Biochemist: The target is a peptidase S9 prolyl oligopeptidase catalytic domain-containing protein from the PVC group.

Its sequence: MKTTHCLCVLLLCLVVSLQAEEEAKSRADRKPVASELKKARGSFGGFGQYEFKLDGHRCIIVKPTTTARGKPWIWRARFFGHQPQADIALLKKGFHIAYIEVGGLFGNPAAVERWNLFYGYLTREHGLSSKVALEGMSRGGLIIYNWAGANPEKVSCIYGDAPVCDFRSWPGDLYRRRENREKPRGAWAACLKAYGLSEEQAKTYKGNPVDNLEPLAKAGIPLLHVCGGADQVVPVAENTAVLEKRYKALGGSIKVILKKGVGHHPHSLKDPEPIVSFVLKHSGAGK

The starting design, a 64-residue minibinder: MDISGMARDDQKDMLQELRDEIEAAVMEQFKRRTGTIDPNDPEVRAFRAALDRFDDALDRRFPR

Modelled complex:
Amino acid sequence: MKTTHCLCVLLLCLVVSLQAEEEAKSRADRKPVASELKKARGSFGGFGQYEFKLDGHRCIIVKPTTTARGKPWIWRARFFGHQPQADIALLKKGFHIAYIEVGGLFGNPAAVERWNLFYGYLTREHGLSSKVALEGMSRGGLIIYNWAGANPEKVSCIYGDAPVCDFRSWPGDLYRRRENREKPRGAWAACLKAYGLSEEQAKTYKGNPVDNLEPLAKAGIPLLHVCGGADQVVPVAENTAVLEKRYKALGGSIKVILKKGVGHHPHSLKDPEPIVSFVLKHSGAGK
Amino acid sequence: MDISGMARDDQKDMLQELRDEIEAAVMEQFKRRTGTIDPNDPEVRAFRAALDRFDDALDRRFPR
Repeated sequence: MKTTHCLCVLLLCLVVSLQAEEEAKSRADRKPVASELKKARGSFGGFGQYEFKLDGHRCIIVKPTTTARGKPWIWRARFFGHQPQADIALLKKGFHIAYIEVGGLFGNPAAVERWNLFYGYLTREHGLSSKVALEGMSRGGLIIYNWAGANPEKVSCIYGDAPVCDFRSWPGDLYRRRENREKPRGAWAACLKAYGLSEEQAKTYKGNPVDNLEPLAKAGIPLLHVCGGADQVVPVAENTAVLEKRYKALGGSIKVILKKGVGHHPHSLKDPEPIVSFVLKHSGAGK
Repeated sequence: MDISGMARDDQKDMLQELRDEIEAAVMEQFKRRTGTIDPNDPEVRAFRAALDRFDDALDRRFPR
């Protein structure tokens, strides 16, 4: 049995599982559902997790047991709770973690404005450091770089993990044309809709992370990218390699940790020390 | 992979990343067999239909 057939079967099994879950959810919706006060959460890696809404958007703050001097924090762009070892290690060092839902926006202007709102809330109402460490895995690369480009004075450092640096690479598939569809579908269609762009307009769009590195370089923002060397979802050659070359040409500082033979997953590092050291080195001093 | 603790938008998007890994691997295998990916190849068409079903199921399970 060829690998291709095994992967196709896996995809079909996932489809059946999603359809079965959808049917179960529909039946549950018809049952009398207790009006449950959801709530406020308990803990994240042994630390207090607090959930609330800001202008209708779900927010999470995780508080350290003892807050480090300067009230440093790391802003998790997407996938809160996924591969959390660096987040937990930073909490042990007295960092806050912050998250606000921003899915489906692909780092567009509305996402940047939502991040502006949340930053203002956290710094004014919670007294968190005026310079924040940004953390973005995969598509989270779009919002961390687009927000930093608009707000370079507010950023202490950026940790990207297999980050999307150019939506023409992902979700566009415009360089490799691997799926080679006549019409945009799935994540690419959603991305185009979020930006209000046709596919033709997207081909010449100049607002991707790789296109707007000068403000970050001028502000001296240090970058760390941790990437799978065999990543075929967000290829290094189309994302991190382009960003690294351009950022260095602008005089910027970037370190790339390349995990040989690793694809898009797993994110992070089993031992998160290189990420934690990077964030600690570049945070707190600029409050 | 345990995604149950993520926000709904994050859950949807993590499953999209799994879908994208499968797509990349399968399309690369088609390319290795024939040197190109022919959109009219019955196997390519069948796989694209499965991807469409998965994408549609994701949208129904996790509406925006």

How does the binder sit?

Structural biologist: All the structures and binding effects here are computed, not measured. The binder has two helices. The first lays acidic side chains near the target's Arg78, Ser138, Arg139, His264 and His265. Both press hydrophobic residues against the target's leucine-rich N-terminal helix, and both reach the stretch from its Arg178 to Arg185.

Biochemist: Binder Ala50 grazes target Leu11, Leu12 and Val15, and binder Arg64 rests on target Gly104. Binding after Ala50 to Ile with Arg64 to His: up, down or flat?

Structural biologist: Down, in the prediction. Neither new residue keeps a steady contact, and the binder shifts. Its Glu17 gains a salt bridge to target Arg139 but loses a hydrogen bond to His265. The shift may be the cost, though either mutation could cause it.

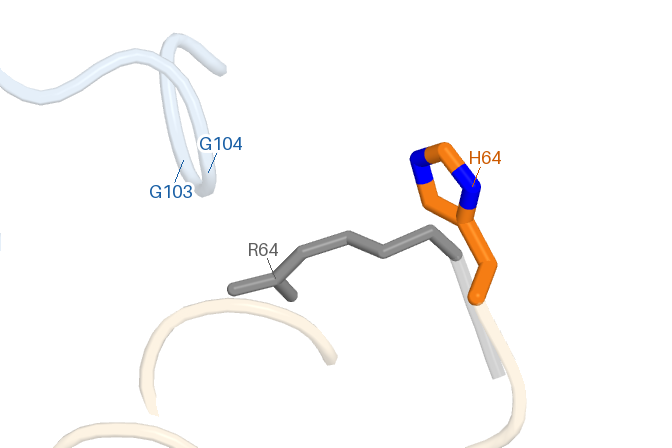
Arg64 to His near target Gly103 and Gly104, with the old side chain gray, the new one orange and target residues blue. Throughout, dashed lines are the polar contacts of just the one model drawn; some don't hold up in repeat predictions, and the text doesn't count them.

Biochemist: Binder Gln29 only brushes target Thr4. Can you help me understand how Gln29 to Asn affects recognition?

Structural biologist: Predicted recognition looks essentially the same. The shorter amide hydrogen-bonds to Thr4, but a bond at the edge probably gains little over one to water. The parent sequence stays.

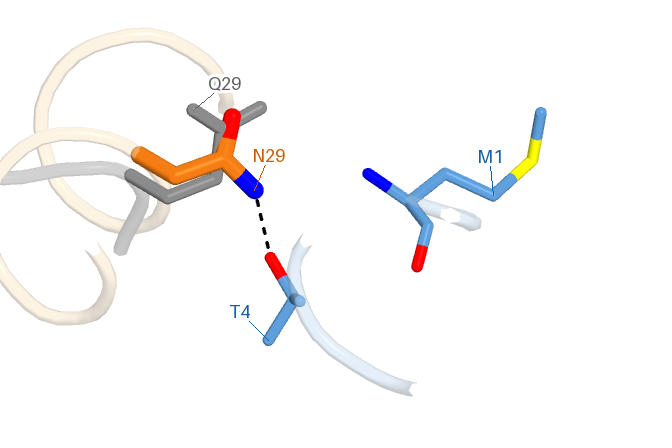
Gln29 to Asn beside target Met1 and Thr4.

Biochemist: Binder Glu28 has no steady partner on the target. Which ranks higher, Glu28 to Tyr or the parent sequence?

Structural biologist: The parent sequence is predicted to bind more strongly. Tyrosine finds no partner either, while binder Ala24 and Met27 come off target Arg178, and Glu17 loses its bond to target His265. The ring may disturb the helix's seating, but its own contacts don't explain the result.

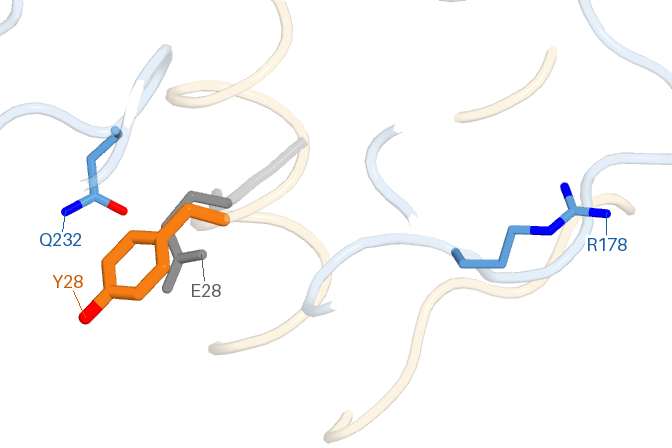
Arg178 and Gln232 of the target, shown with Glu28 to Tyr.

Biochemist: Binder Arg19 forms a salt bridge with target Glu179, close to Arg181, and binder Leu58 lies against target Leu18. Does Arg19 to Glu with Leu58 to Val leave binding intact?

Structural biologist: No, it impairs modelled binding. Both positions lose their contacts. Reversing the charge forfeits the pairing with Glu179, and valine seems too short to reach Leu18. Either could account for the decline.

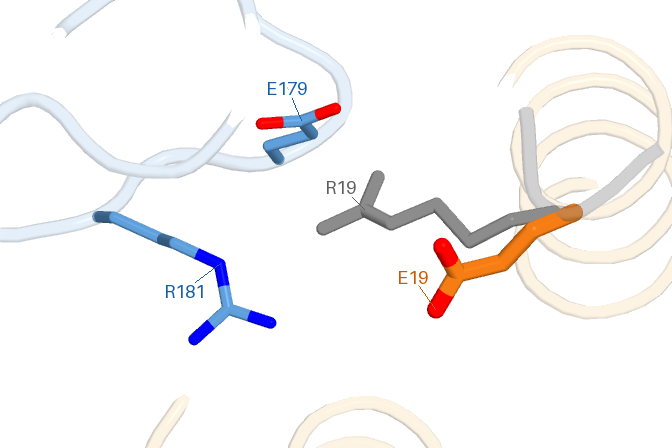
Arg19 to Glu near target Glu179 and Arg181.

Biochemist: Binder Met27 leans on target Arg178, and binder Phe54 nestles among target Leu11, Leu14, Val15 and Leu18. In the model, does Met27 to Thr with Phe54 to Leu tighten or loosen the complex?

Structural biologist: It loosens the modelled complex. Thr27 still touches Arg178, but Leu54 has no lasting hold on the target helix. I suspect that greasy surface needs the ring's breadth, although the mutations aren't separated.

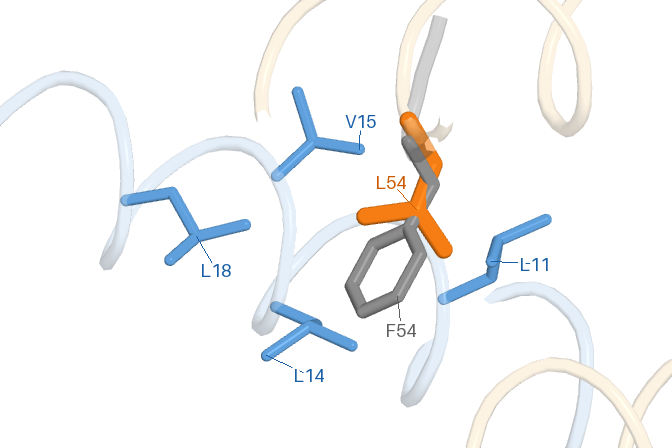
Phe54 to Leu with target Leu11, Leu14, Val15 and Leu18.

Biochemist: Binder Glu21 sits against target Val233 and His264 and hydrogen-bonds to His265. Does the Glu21 to Met mutant enhance binding?

Structural biologist: Yes, it enhances predicted binding and becomes the parent sequence. Methionine gives up the hydrogen bonds but packs against all three residues. A flexible, nonpolar chain plausibly suits the valine and the histidine rings without the cost of stripping water from a carboxylate.

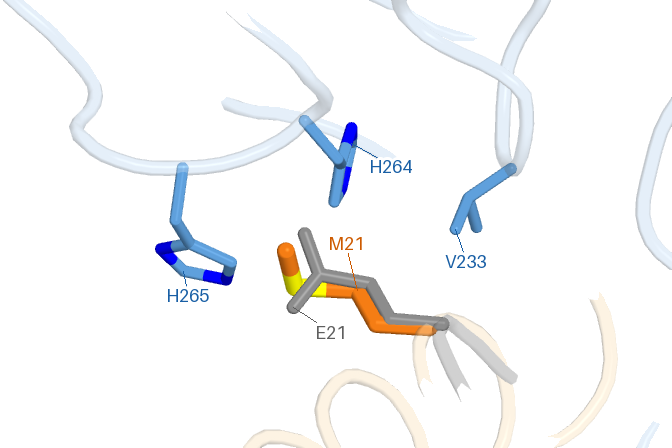
Glu21 to Met beside target Val233, His264 and His265.

Biochemist: Binder Asp9 touches target Gly103. Binder Glu17 lies against target Phe79 and His264, and hydrogen-bonds to Ser138, His264 and His265. Up, down or flat after Asp9 to Glu with Glu17 to Ala?

Structural biologist: Sharply down, by the computation. The mutant has no reliable placement on the target, so I can't describe new contacts. Alanine cannot make Glu17's hydrogen bonds, which is the likelier cause, but Glu9 may contribute.

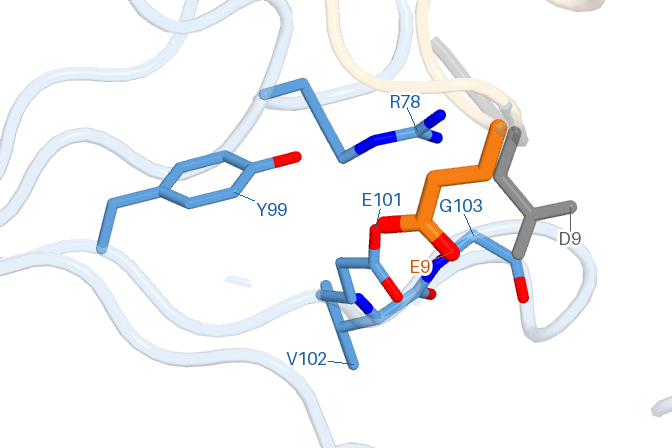
Asp9 to Glu, with the mutant laid onto the earlier design's pose, near target Arg78, Tyr99, Glu101 and Gly103.

Biochemist: What does Glu17 to Tyr alone, in that same serine and histidine site, do to recognition?

Structural biologist: Predicted recognition suffers badly, and again no trustworthy pose emerges. This time position 17 alone is responsible. With both a small residue and an aromatic one faring poorly, I infer that the site needs glutamate's reach and its hydrogen-bond-accepting carboxylate.

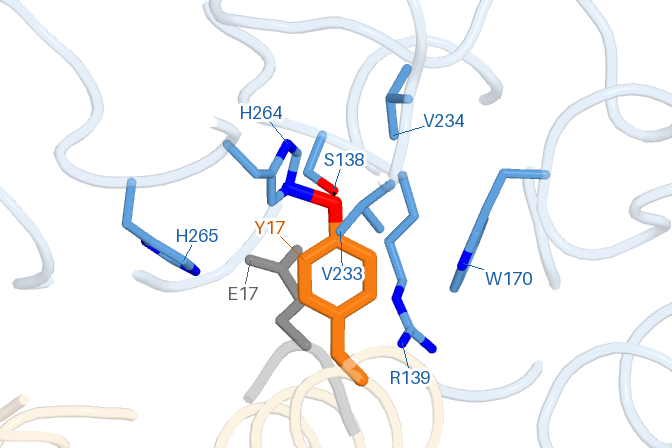
Glu17 to Tyr among target Ser138, Arg139, Trp170, His264 and His265.

Biochemist: Binder Ala7 skims target Arg58 and Tyr99. Binder Arg48 hydrogen-bonds to target Glu179's backbone and to Arg181, whose positive charge it shares. How does Ala7 to Thr with Arg48 to Ile rank against the parent sequence?

Structural biologist: The mutant appears stronger in the model, and both mutations carry forward. Thr7 packs against Tyr99 and hydrogen-bonds to it, while Ile48 rests on Glu179. The added hydroxyl and relief of the repulsion between arginines could each help.

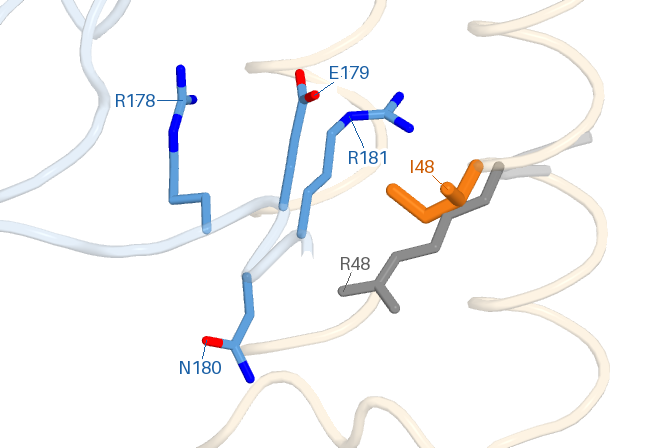
Arg48 to Ile beside target Arg178, Glu179, Asn180 and Arg181.

Biochemist: Binder Arg19 still pairs with target Glu179, and binder Asp52 with target Arg181 and Arg185. Does binding survive Arg19 to Asp with Asp52 to Glu?

Structural biologist: No, predicted binding is severely impaired. Asp19 pairs with Arg185 instead, and Glu52 has no steady partner. Binder Gln16, Glu17 and Asp20 also lose contacts. Keeping the charge at 52 doesn't preserve its salt bridges here, perhaps because length matters or because Asp19 competes. Both acids tried at 19 lose Glu179, though neither appears alone.

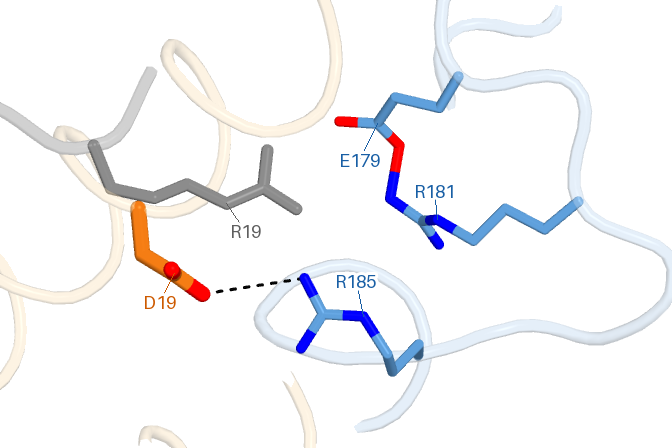
Arg19 to Asp with target Glu179, Arg181 and Arg185.

Biochemist: Binder Glu23 forms a salt bridge with target Arg178 but also presses against the like-charged Glu179. Binder Ile37 touches Arg178. Is the modelled complex tighter or looser with Glu23 to Gln and Ile37 to Val?

Structural biologist: Tighter in the model, so this becomes the parent sequence. Gln23 packs against target Leu174 and Glu179, hydrogen-bonding to the former's backbone and to the latter. Val37 has no steady contact, and binder Asp20 gains a bond to target Tyr175. Trading a repelled acid for a hydrogen-bond donor is a plausible reason, though Val37's share is unknown.

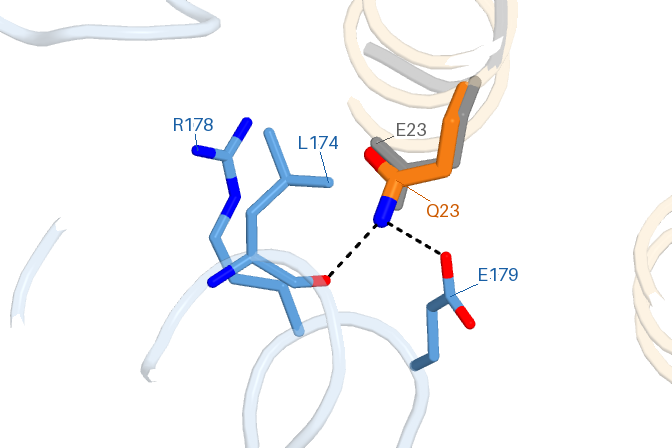
Glu23 to Gln, with the old binder laid onto the new pose, beside target Leu174, Arg178 and Glu179.

Biochemist: Binder Asp10 pairs with target Arg78 and hydrogen-bonds to Tyr99 and the backbone of Phe79 and Phe80. Binder Arg60 pairs with target Glu22. Does Asp10 to Phe with Arg60 to Lys enhance binding?

Structural biologist: No, it reduces computed binding. Phe10 lies against target Phe79 and His82 but cannot replace those polar bonds. Lys60 loses Glu22, and binder Thr7 loses its bond to Tyr99. Ring packing seems poor compensation, although the cost can't be divided between the mutations.

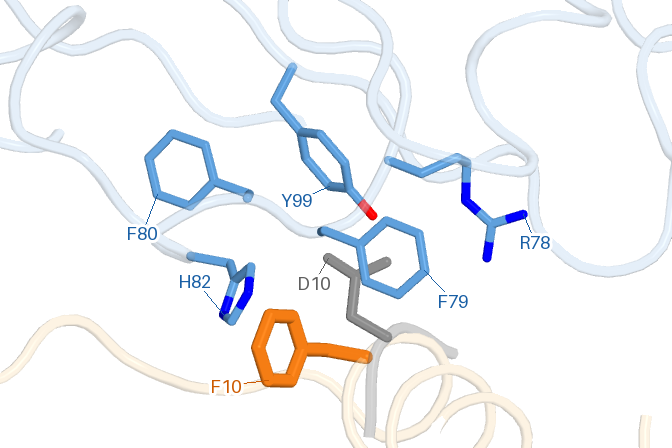
Asp10 to Phe among target Arg78, Phe79, Phe80, His82 and Tyr99.

Biochemist: Binder Ala50 now rests on target Leu12. Binding after Ala50 to Met: up, down or flat?

Structural biologist: Flat, as predicted, so the parent sequence keeps alanine. Methionine reaches both Leu11 and Leu12, with no evident benefit. Since the earlier isoleucine mutant doesn't help either, extra bulk here seems to offer little.

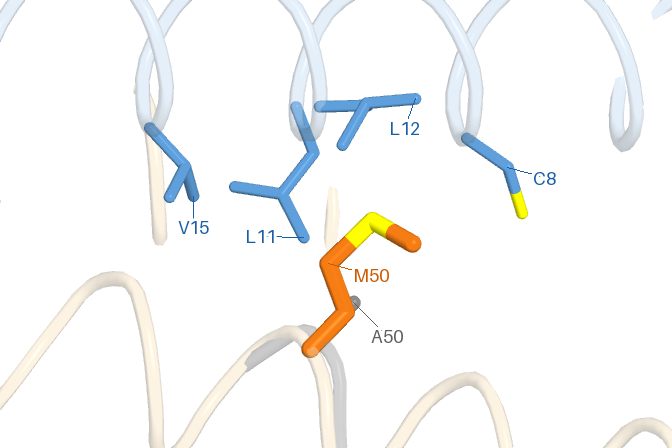
Ala50 to Met beside target Cys8, Leu11, Leu12 and Val15.

Biochemist: Binder Glu28 now hydrogen-bonds to target Gln232, and binder Leu51 packs against target Leu11 and Glu179. What happens to recognition with Glu28 to Asn and Leu51 to Tyr?

Structural biologist: It suffers greatly in the prediction. Asn28 only grazes target Arg178 and Gln232, Tyr51 hardly meets Glu179 and Arg181, and the binder shifts. Asparagine may fall short of its partner, or tyrosine may fit leucine's space poorly.

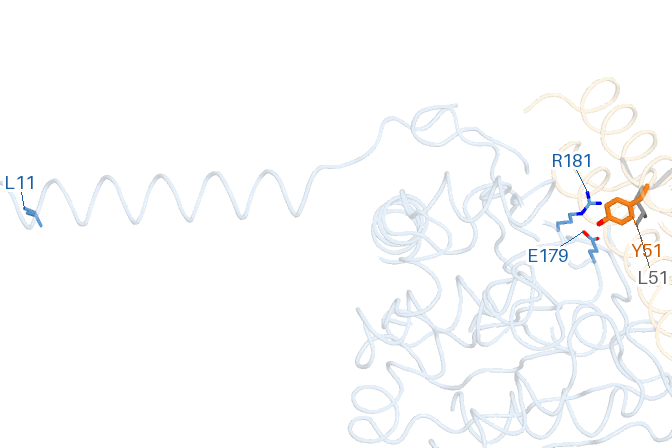
Leu51 to Tyr near target Leu11, Glu179 and Arg181.

Biochemist: Which design is best overall?

Structural biologist: The one carrying Ala7 to Thr, Glu21 to Met, Glu23 to Gln, Ile37 to Val and Arg48 to Ile. It is predicted to bind far better than the start, with a confidently modelled interface.

Its sequence: MDISGMTRDDQKDMLQELRDMIQAAVMEQFKRRTGTVDPNDPEVRAFIAALDRFDDALDRRFPR

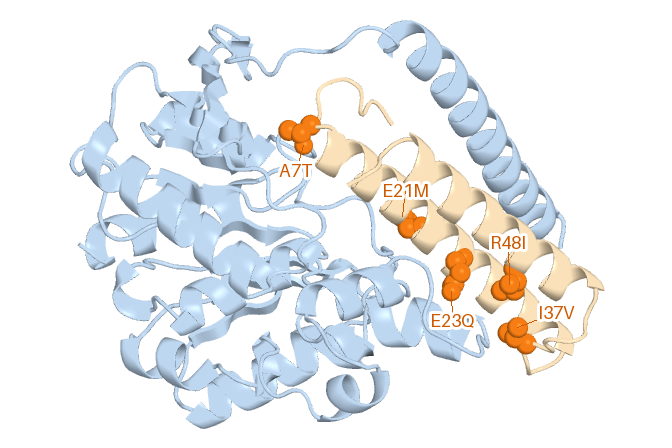
The whole final complex, with the target pale blue, the binder pale orange and side chains that differ from the start as orange spheres.

Biochemist: So what does this target want from a binder?

Structural biologist: The predictions favor glutamate at binder position 17, facing target Ser138, His264 and His265, and nonpolar methionine at 21, against Val233 and those histidines. Single mutations support both. Binder Asp10 and the unvaried Asp13 supply acids for target Arg78 and Arg139.

Paired mutations give softer guidance. They favor a small hydroxyl-bearing residue at 7 for target Tyr99, and binder Phe54 and Leu51 against the target's N-terminal helix. Around target Glu179, Arg181 and Arg185, they favor binder Arg19 and Asp52 for salt bridges, a neutral amide at 23 and an uncharged residue at 48.

The predictions argue against replacing Glu17, putting acids at 19, shrinking Phe54, or placing aromatic rings at 10, 28 or 51. Added contacts at 29 and 50 bring no computed gain.